Engineer: Which surface of the target does the binder cover?

Analyst: Mostly β-strands and adjoining loops, where hydrophobic side chains lie among charged ones. The target is a WYL domain-containing protein from unclassified Chitinophagaceae, possibly just one domain of it. All structures and binding changes here are computed, with none measured in a lab.

Engineer: The target sequence is MHLEFSRMVQFSLLVKAGNRVREFNFRKLRNPGEEQLTVNVCDERGDRILFDMHKRDGNWRIAAAGLPPWITQSEEQIRSAVEQELTRW

The binder, a nanobody numbered sequentially along its chain, starts as QVQLVESGGGLVQAGGSLRLSCAASGFTFRDHVMAWYRQAPGKEREWVAAIGRASDLTKYADSVKGRFTISRDNAKNTVYLQMNSLKPEDTAVYYCYVDVYGDYWGQGTQVTVSA

How do they meet?

Analyst: The binder's Val33, Trp47, Ala50, Leu57 and Lys59 cover a patch around the target's Leu14 and Val21. Binder Arg53 pairs with target Glu23, while CDR3 faces the target's Arg20, Arg22, Glu44 and Arg45.

Engineer: Is complex formation favoured by methionine in place of Gly52, in CDR2?

Analyst: It is predicted to be strongly disfavoured. Gly52 only grazes the target's Leu14 and Glu23, and with methionine no reliable pose emerges. There may be no room for a side chain.

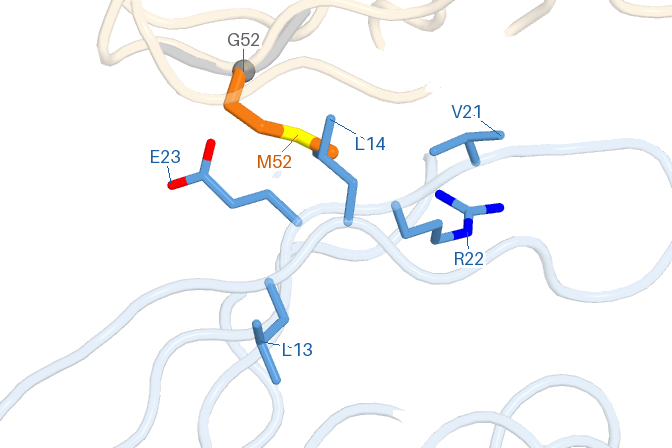
Methionine in place of Gly52, overlaid on the earlier pose near target Leu14 and Glu23, with the old residue gray, the new orange and the target's blue. In every panel, a dashed line is a polar contact in that particular model; some don't hold up in repeat predictions, and the text doesn't count them.

Engineer: Does a variant with isoleucine in place of Thr28, glutamate in place of Asp99 and serine in place of Asp103 outperform the starting design?

Analyst: Yes, by a wide predicted margin, and it becomes the running best. Position 28, in CDR1, has no steady contact either way. In CDR3, the longer Glu99 keeps the salt bridges to target Arg20 and Arg22 and adds packing against Arg20, while Ser103 gives up a salt bridge to Arg20. This step alone cannot apportion the credit.

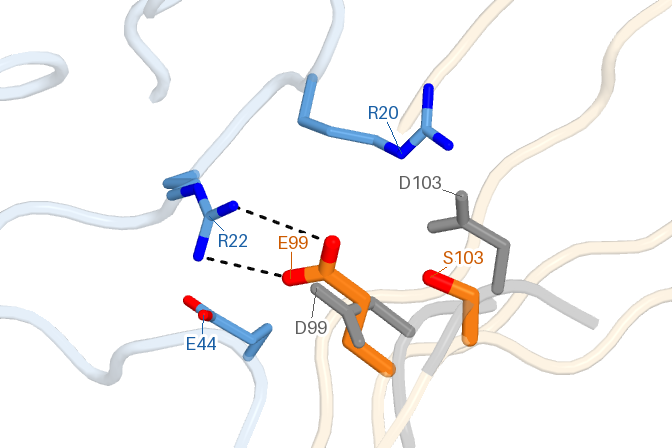
Glutamate in place of Asp99 and serine in place of Asp103, with target Arg20, Arg22 and Glu44.

Engineer: Does the binder bind better with leucine in place of Lys59, in CDR2?

Analyst: No, the prediction is far worse. Leucine keeps lysine's contact with target Leu14 and adds Val21. However, binder Arg53 loses its packing on Glu23 and its hydrogen bond to Asn25, and binder Tyr97 stops packing on Arg20. The local hydrophobic gain seems to unsettle the wider interface.

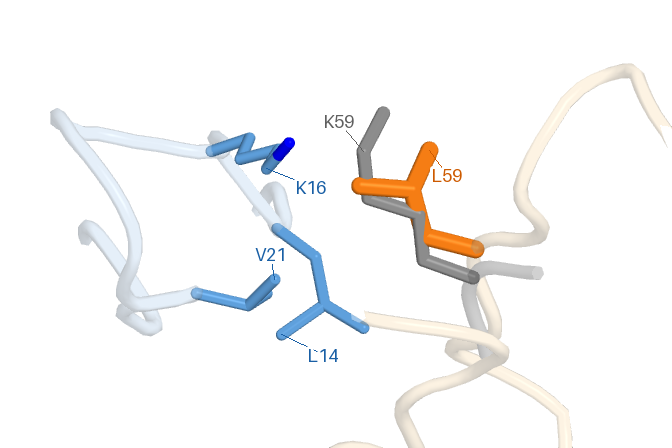
Leucine in place of Lys59, with target Leu14, Lys16 and Val21.

Engineer: Is the complex favoured by glutamate in place of Gly52?

Analyst: It is heavily disfavoured in the prediction. Glycine's light touch on target Leu14 and Glu23 gives way to no dependable pose. Charge repulsion could contribute, but neutral methionine fares badly too, which points to size.

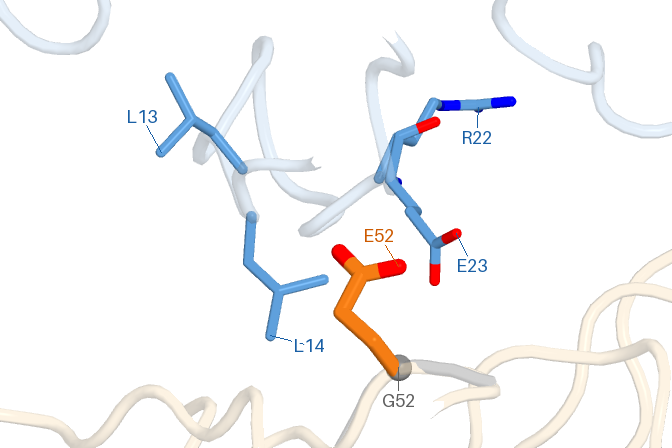
Glutamate in place of Gly52, overlaid on the earlier pose near target Leu14 and Glu23.

Engineer: Do asparagine in place of Ile51, aspartate in place of Gly52 and threonine in place of Lys59 together outperform the running best?

Analyst: No, they are predicted to underperform badly. All three original residues touch target Leu14, the first two only lightly, and the variant has no convincing placement. Filling position 52 might suffice to explain that, but the mutations are not separated.

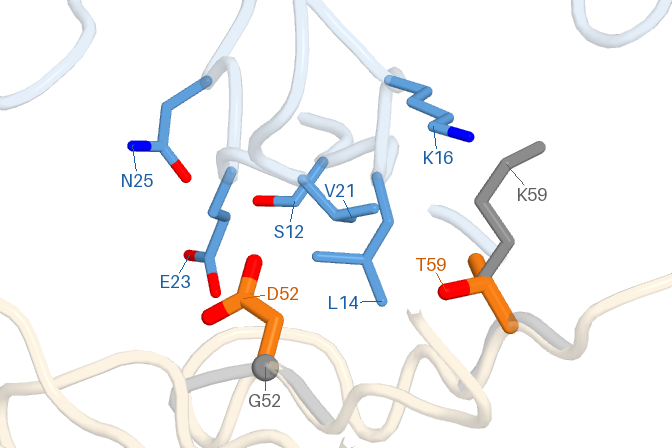
Threonine in place of Lys59 and aspartate in place of Gly52, overlaid on the earlier pose near target Leu14, Val21 and Glu23.

Engineer: Is binding better with arginine in place of Val33, tyrosine in place of Ala50 and tryptophan in place of Ser103?

Analyst: No, it is expected to be much worse. Val33 in CDR1 rests against target Glu23, Ala50 in CDR2 against Val21, and Ser103 brushes Arg20. With all three enlarged, the pose is uncertain. Crowding is plausible, though no single mutation can be blamed.

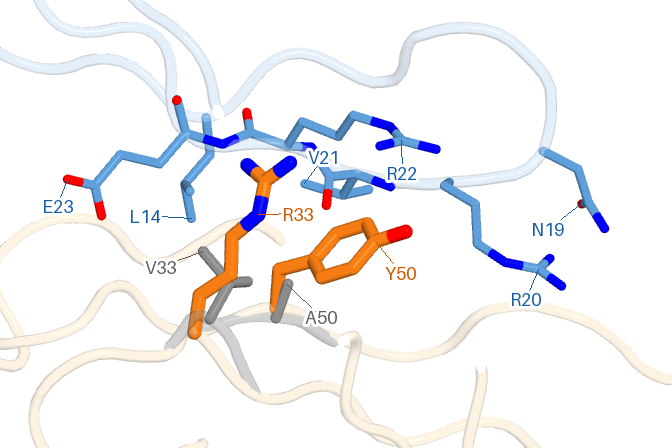
Arginine in place of Val33 and tyrosine in place of Ala50, overlaid on the earlier pose near target Val21 and Glu23.

Engineer: Is complex formation favoured by isoleucine in place of Leu57, in CDR2?

Analyst: It is sharply disfavoured, by prediction. Leucine nestles against the target's Ser12, Leu13, Leu14 and Glu23, whereas isoleucine yields no trustworthy pose. Isoleucine is equally large but branches nearer the backbone, so shape probably matters.

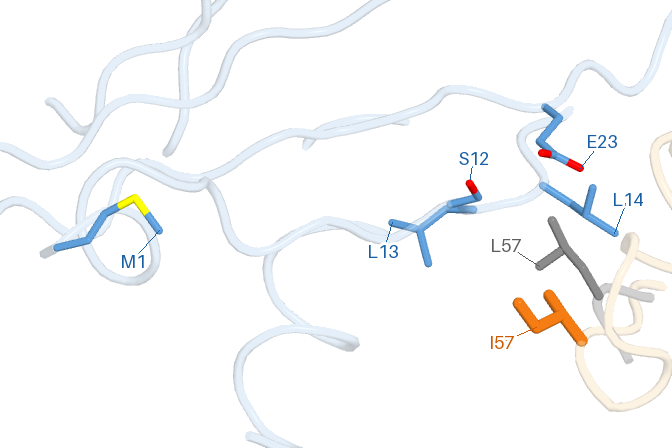
Isoleucine in place of Leu57, with target Ser12, Leu13, Leu14 and Glu23.

Engineer: Does a variant with proline in place of Gly52, aspartate in place of Ala54 and aspartate in place of Leu57 outperform the running best?

Analyst: No, its predicted binding falls far short, with no settled pose. Ala54 only skims target Met1. Proline constrains the backbone, and aspartate puts a charge where leucine packs, so there are several possible causes.

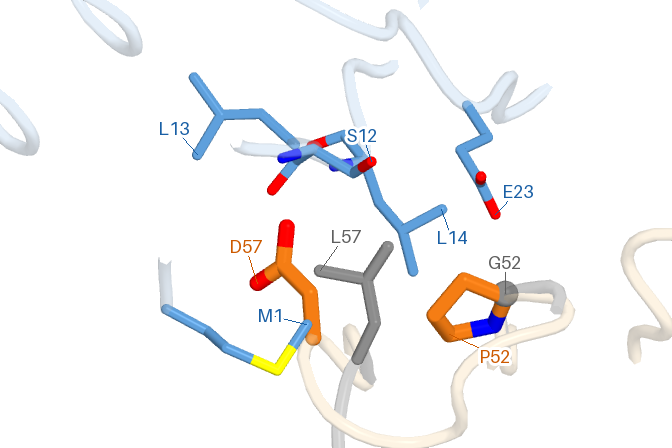
Aspartate in place of Leu57 and proline in place of Gly52, overlaid on the earlier pose near target Leu14 and Glu23.

Engineer: Does it bind better with lysine in place of Gly52, glutamate in place of Asp56 and arginine in place of Leu57?

Analyst: No, far worse in the prediction, and it cannot be placed reliably. Asp56 hardly meets target Met1. Positive charges might seem suited to target Glu23, but these replace the tiny Gly52 and the well-packed Leu57, probably spoiling the fit.

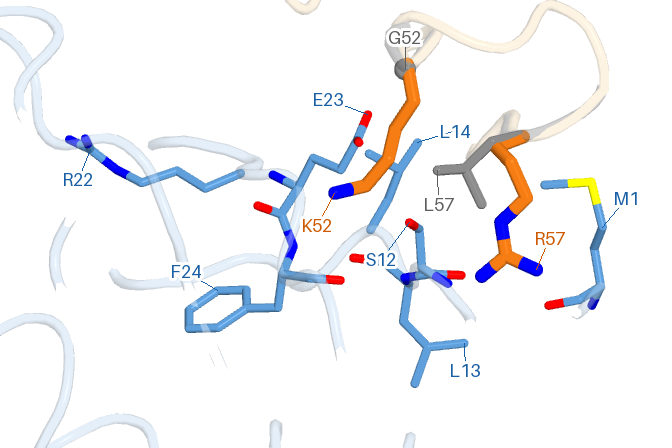
Arginine in place of Leu57 and lysine in place of Gly52, overlaid on the earlier pose near target Leu14 and Glu23.

Engineer: Is the complex favoured by asparagine in place of Ala50?

Analyst: It is predicted to be greatly disfavoured. Alanine's methyl group sits against target Val21, and asparagine leaves no credible pose. A larger, polar group likely suits that hydrophobic spot poorly.

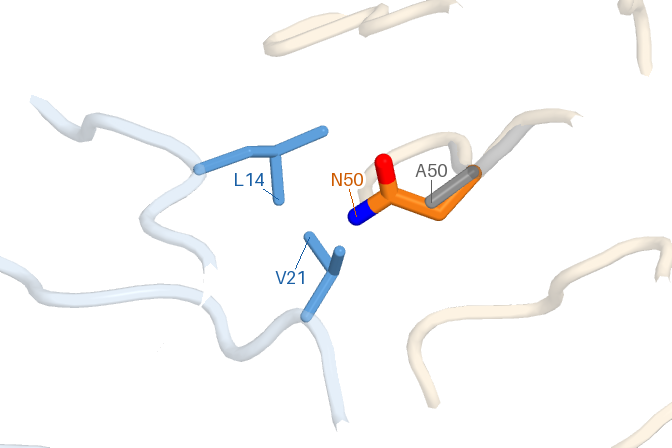
Asparagine in place of Ala50, overlaid on the earlier pose near target Leu14 and Val21.

Engineer: Does alanine in place of Gly102, in CDR3, outperform the running best?

Analyst: No, it underperforms by a large computed margin. Glycine makes a backbone-to-backbone hydrogen bond with target Glu44, which alanine scarcely touches, and binder Glu99 now lies near Glu44's like charge. The bond may need a backbone shape that glycine adopts more easily.

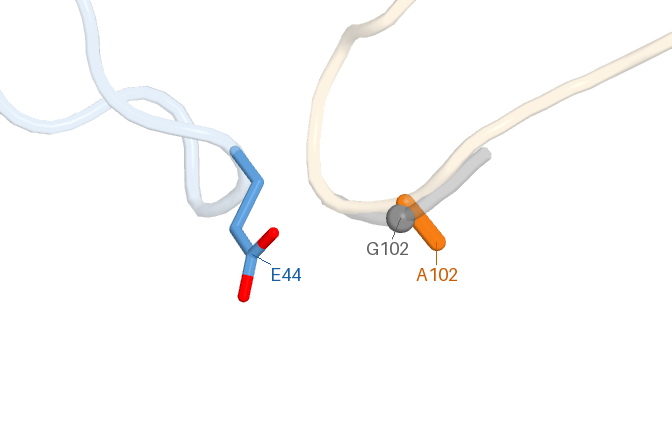
Alanine in place of Gly102, with target Glu44.

Engineer: Is binding better with arginine in place of Val100, in CDR3?

Analyst: No, it is predicted to be worse. Both residues just brush target Glu44, so arginine gains no salt bridge. Binder Glu99 again approaches Glu44, but the contacts offer no firm explanation.

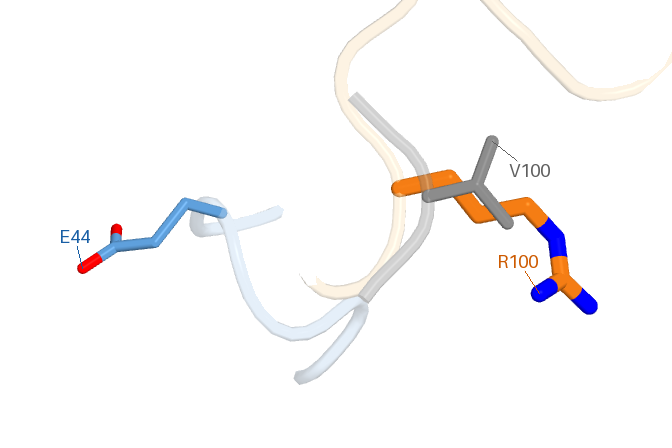
Arginine in place of Val100, with target Glu44.

Engineer: Is complex formation favoured by histidine in place of Tyr97, in CDR3?

Analyst: It is essentially unaffected in the prediction, so tyrosine stays. Either ring packs against target Arg20 and hydrogen-bonds to it. Binder Glu99 loses its salt bridge to Arg22 at no evident cost.

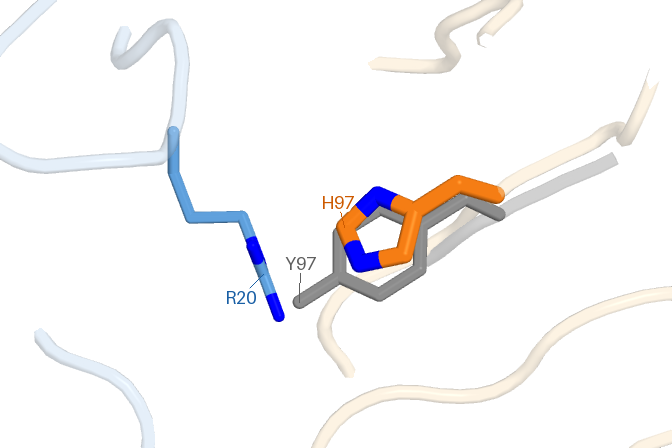
Histidine in place of Tyr97, with target Arg20.

Engineer: Does serine in place of Asp56, in CDR2, outperform the running best?

Analyst: No, they are expected to perform alike, and aspartate stays. It has only a glancing contact with target Met1 and serine has no steady one, so little seems at stake.

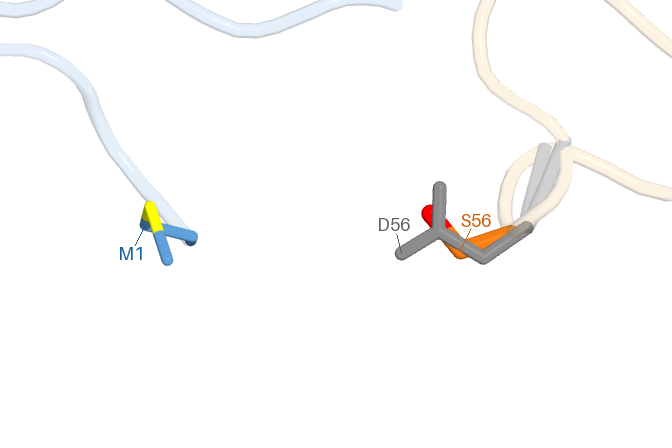
Serine in place of Asp56, with target Met1.

Engineer: Does it bind better with aspartate back in place of Glu99?

Analyst: No, predicted binding is far worse. The shorter acid keeps its contacts with target Arg22 and Glu44 but loses both packing and salt bridge with Arg20. This isolates one of the earlier three mutations and suggests that glutamate's extra length matters.

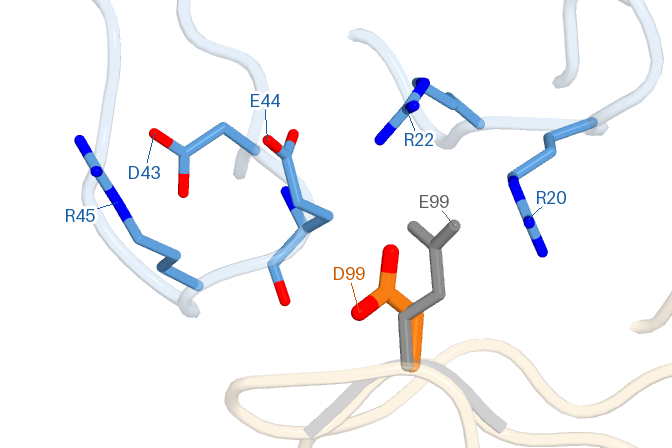
Aspartate in place of Glu99, with target Arg20, Arg22 and Glu44.

Engineer: Is the complex favoured by histidine in place of Tyr101, in CDR3?

Analyst: It is predicted to be favoured, and this becomes the running best. Both rings only graze target Glu44 and Arg45, so the contacts don't explain the gain. Binder Glu99 nears Glu44 here too, so that proximity alone probably doesn't explain the earlier losses.

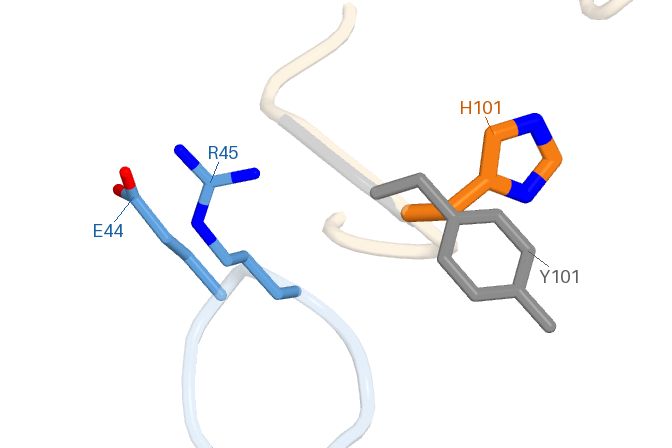
Histidine in place of Tyr101, with target Glu44 and Arg45.

Engineer: Does valine in place of Phe29, in CDR1, outperform the running best?

Analyst: Yes, it is computed to outperform, and it is carried forward. Neither residue has a steady target contact, so the effect may be indirect. Binder Glu99 even loses its salt bridge to Arg20, which therefore appears dispensable here.

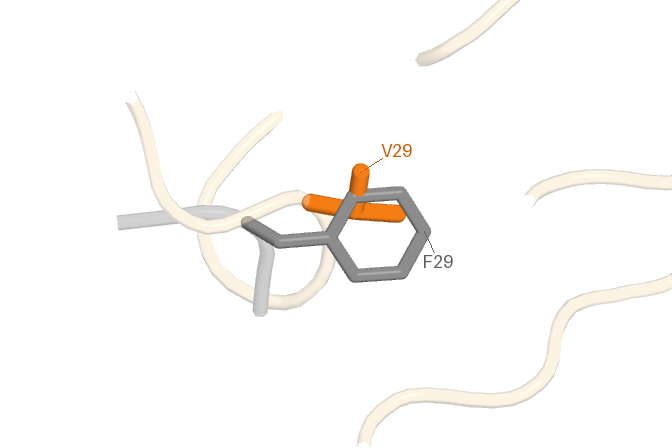
Valine in place of Phe29, with no target residue close enough to be drawn.

Engineer: Is binding better with asparagine in place of Arg53, in CDR2?

Analyst: No, the modelled binding is much worse. Despite lying near target Arg48, arginine packs on Glu23, forms a salt bridge with it and hydrogen-bonds to Asn25. Asparagine keeps only the backbone hydrogen bond to Glu23. Binder Val33 also loses contact with Leu14, and Leu57 with Glu23. Glu99 regains its bridge to Arg20, apparently too little to compensate.

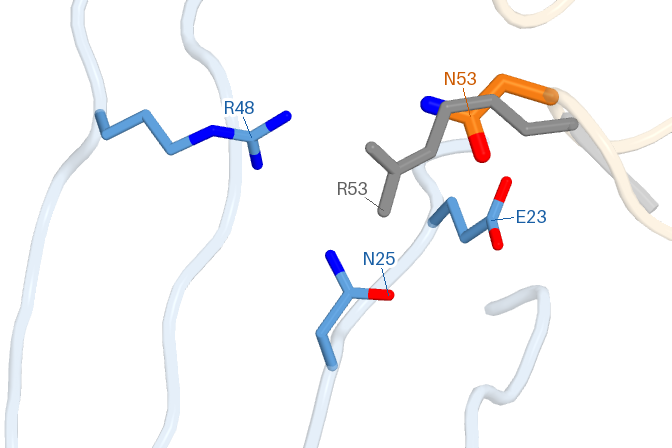
Asparagine in place of Arg53, with target Glu23, Asn25 and Arg48.

Engineer: Which design is best overall?

Analyst: The one carrying Ile28, Val29, Glu99, His101 and Ser103, predicted to bind far better than the start, with a confidently modelled interface. Its sequence is QVQLVESGGGLVQAGGSLRLSCAASGFIVRDHVMAWYRQAPGKEREWVAAIGRASDLTKYADSVKGRFTISRDNAKNTVYLQMNSLKPEDTAVYYCYVEVHGSYWGQGTQVTVSA

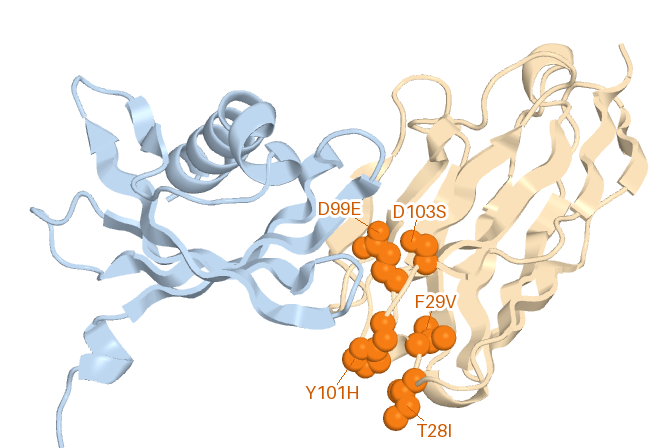
The final complex, with the target pale blue, the binder pale orange and side chains that differ from the start as orange spheres.

Engineer: What does this target want from a binder?

Analyst: Around the target's Leu14 and Val21, the predictions favour a close fit: small Ala50, bare Gly52, leucine specifically at 57, and Lys59, alongside Val33 and Trp47. They favour long, positive Arg53 reaching target Glu23 and Asn25.

In CDR3, they favour a ring with a polar group at 97 against target Arg20, glutamate over aspartate at 99 by Arg22, and glycine at 102 bonding to Glu44's backbone. In the final model, the binder's His101 also hydrogen-bonds to the backbone of Arg45, and Ser103 to Glu44. The predictions weigh against added bulk at 50, 52 or 102, arginine at 100, and trading Arg53's contacts for a short neutral side chain.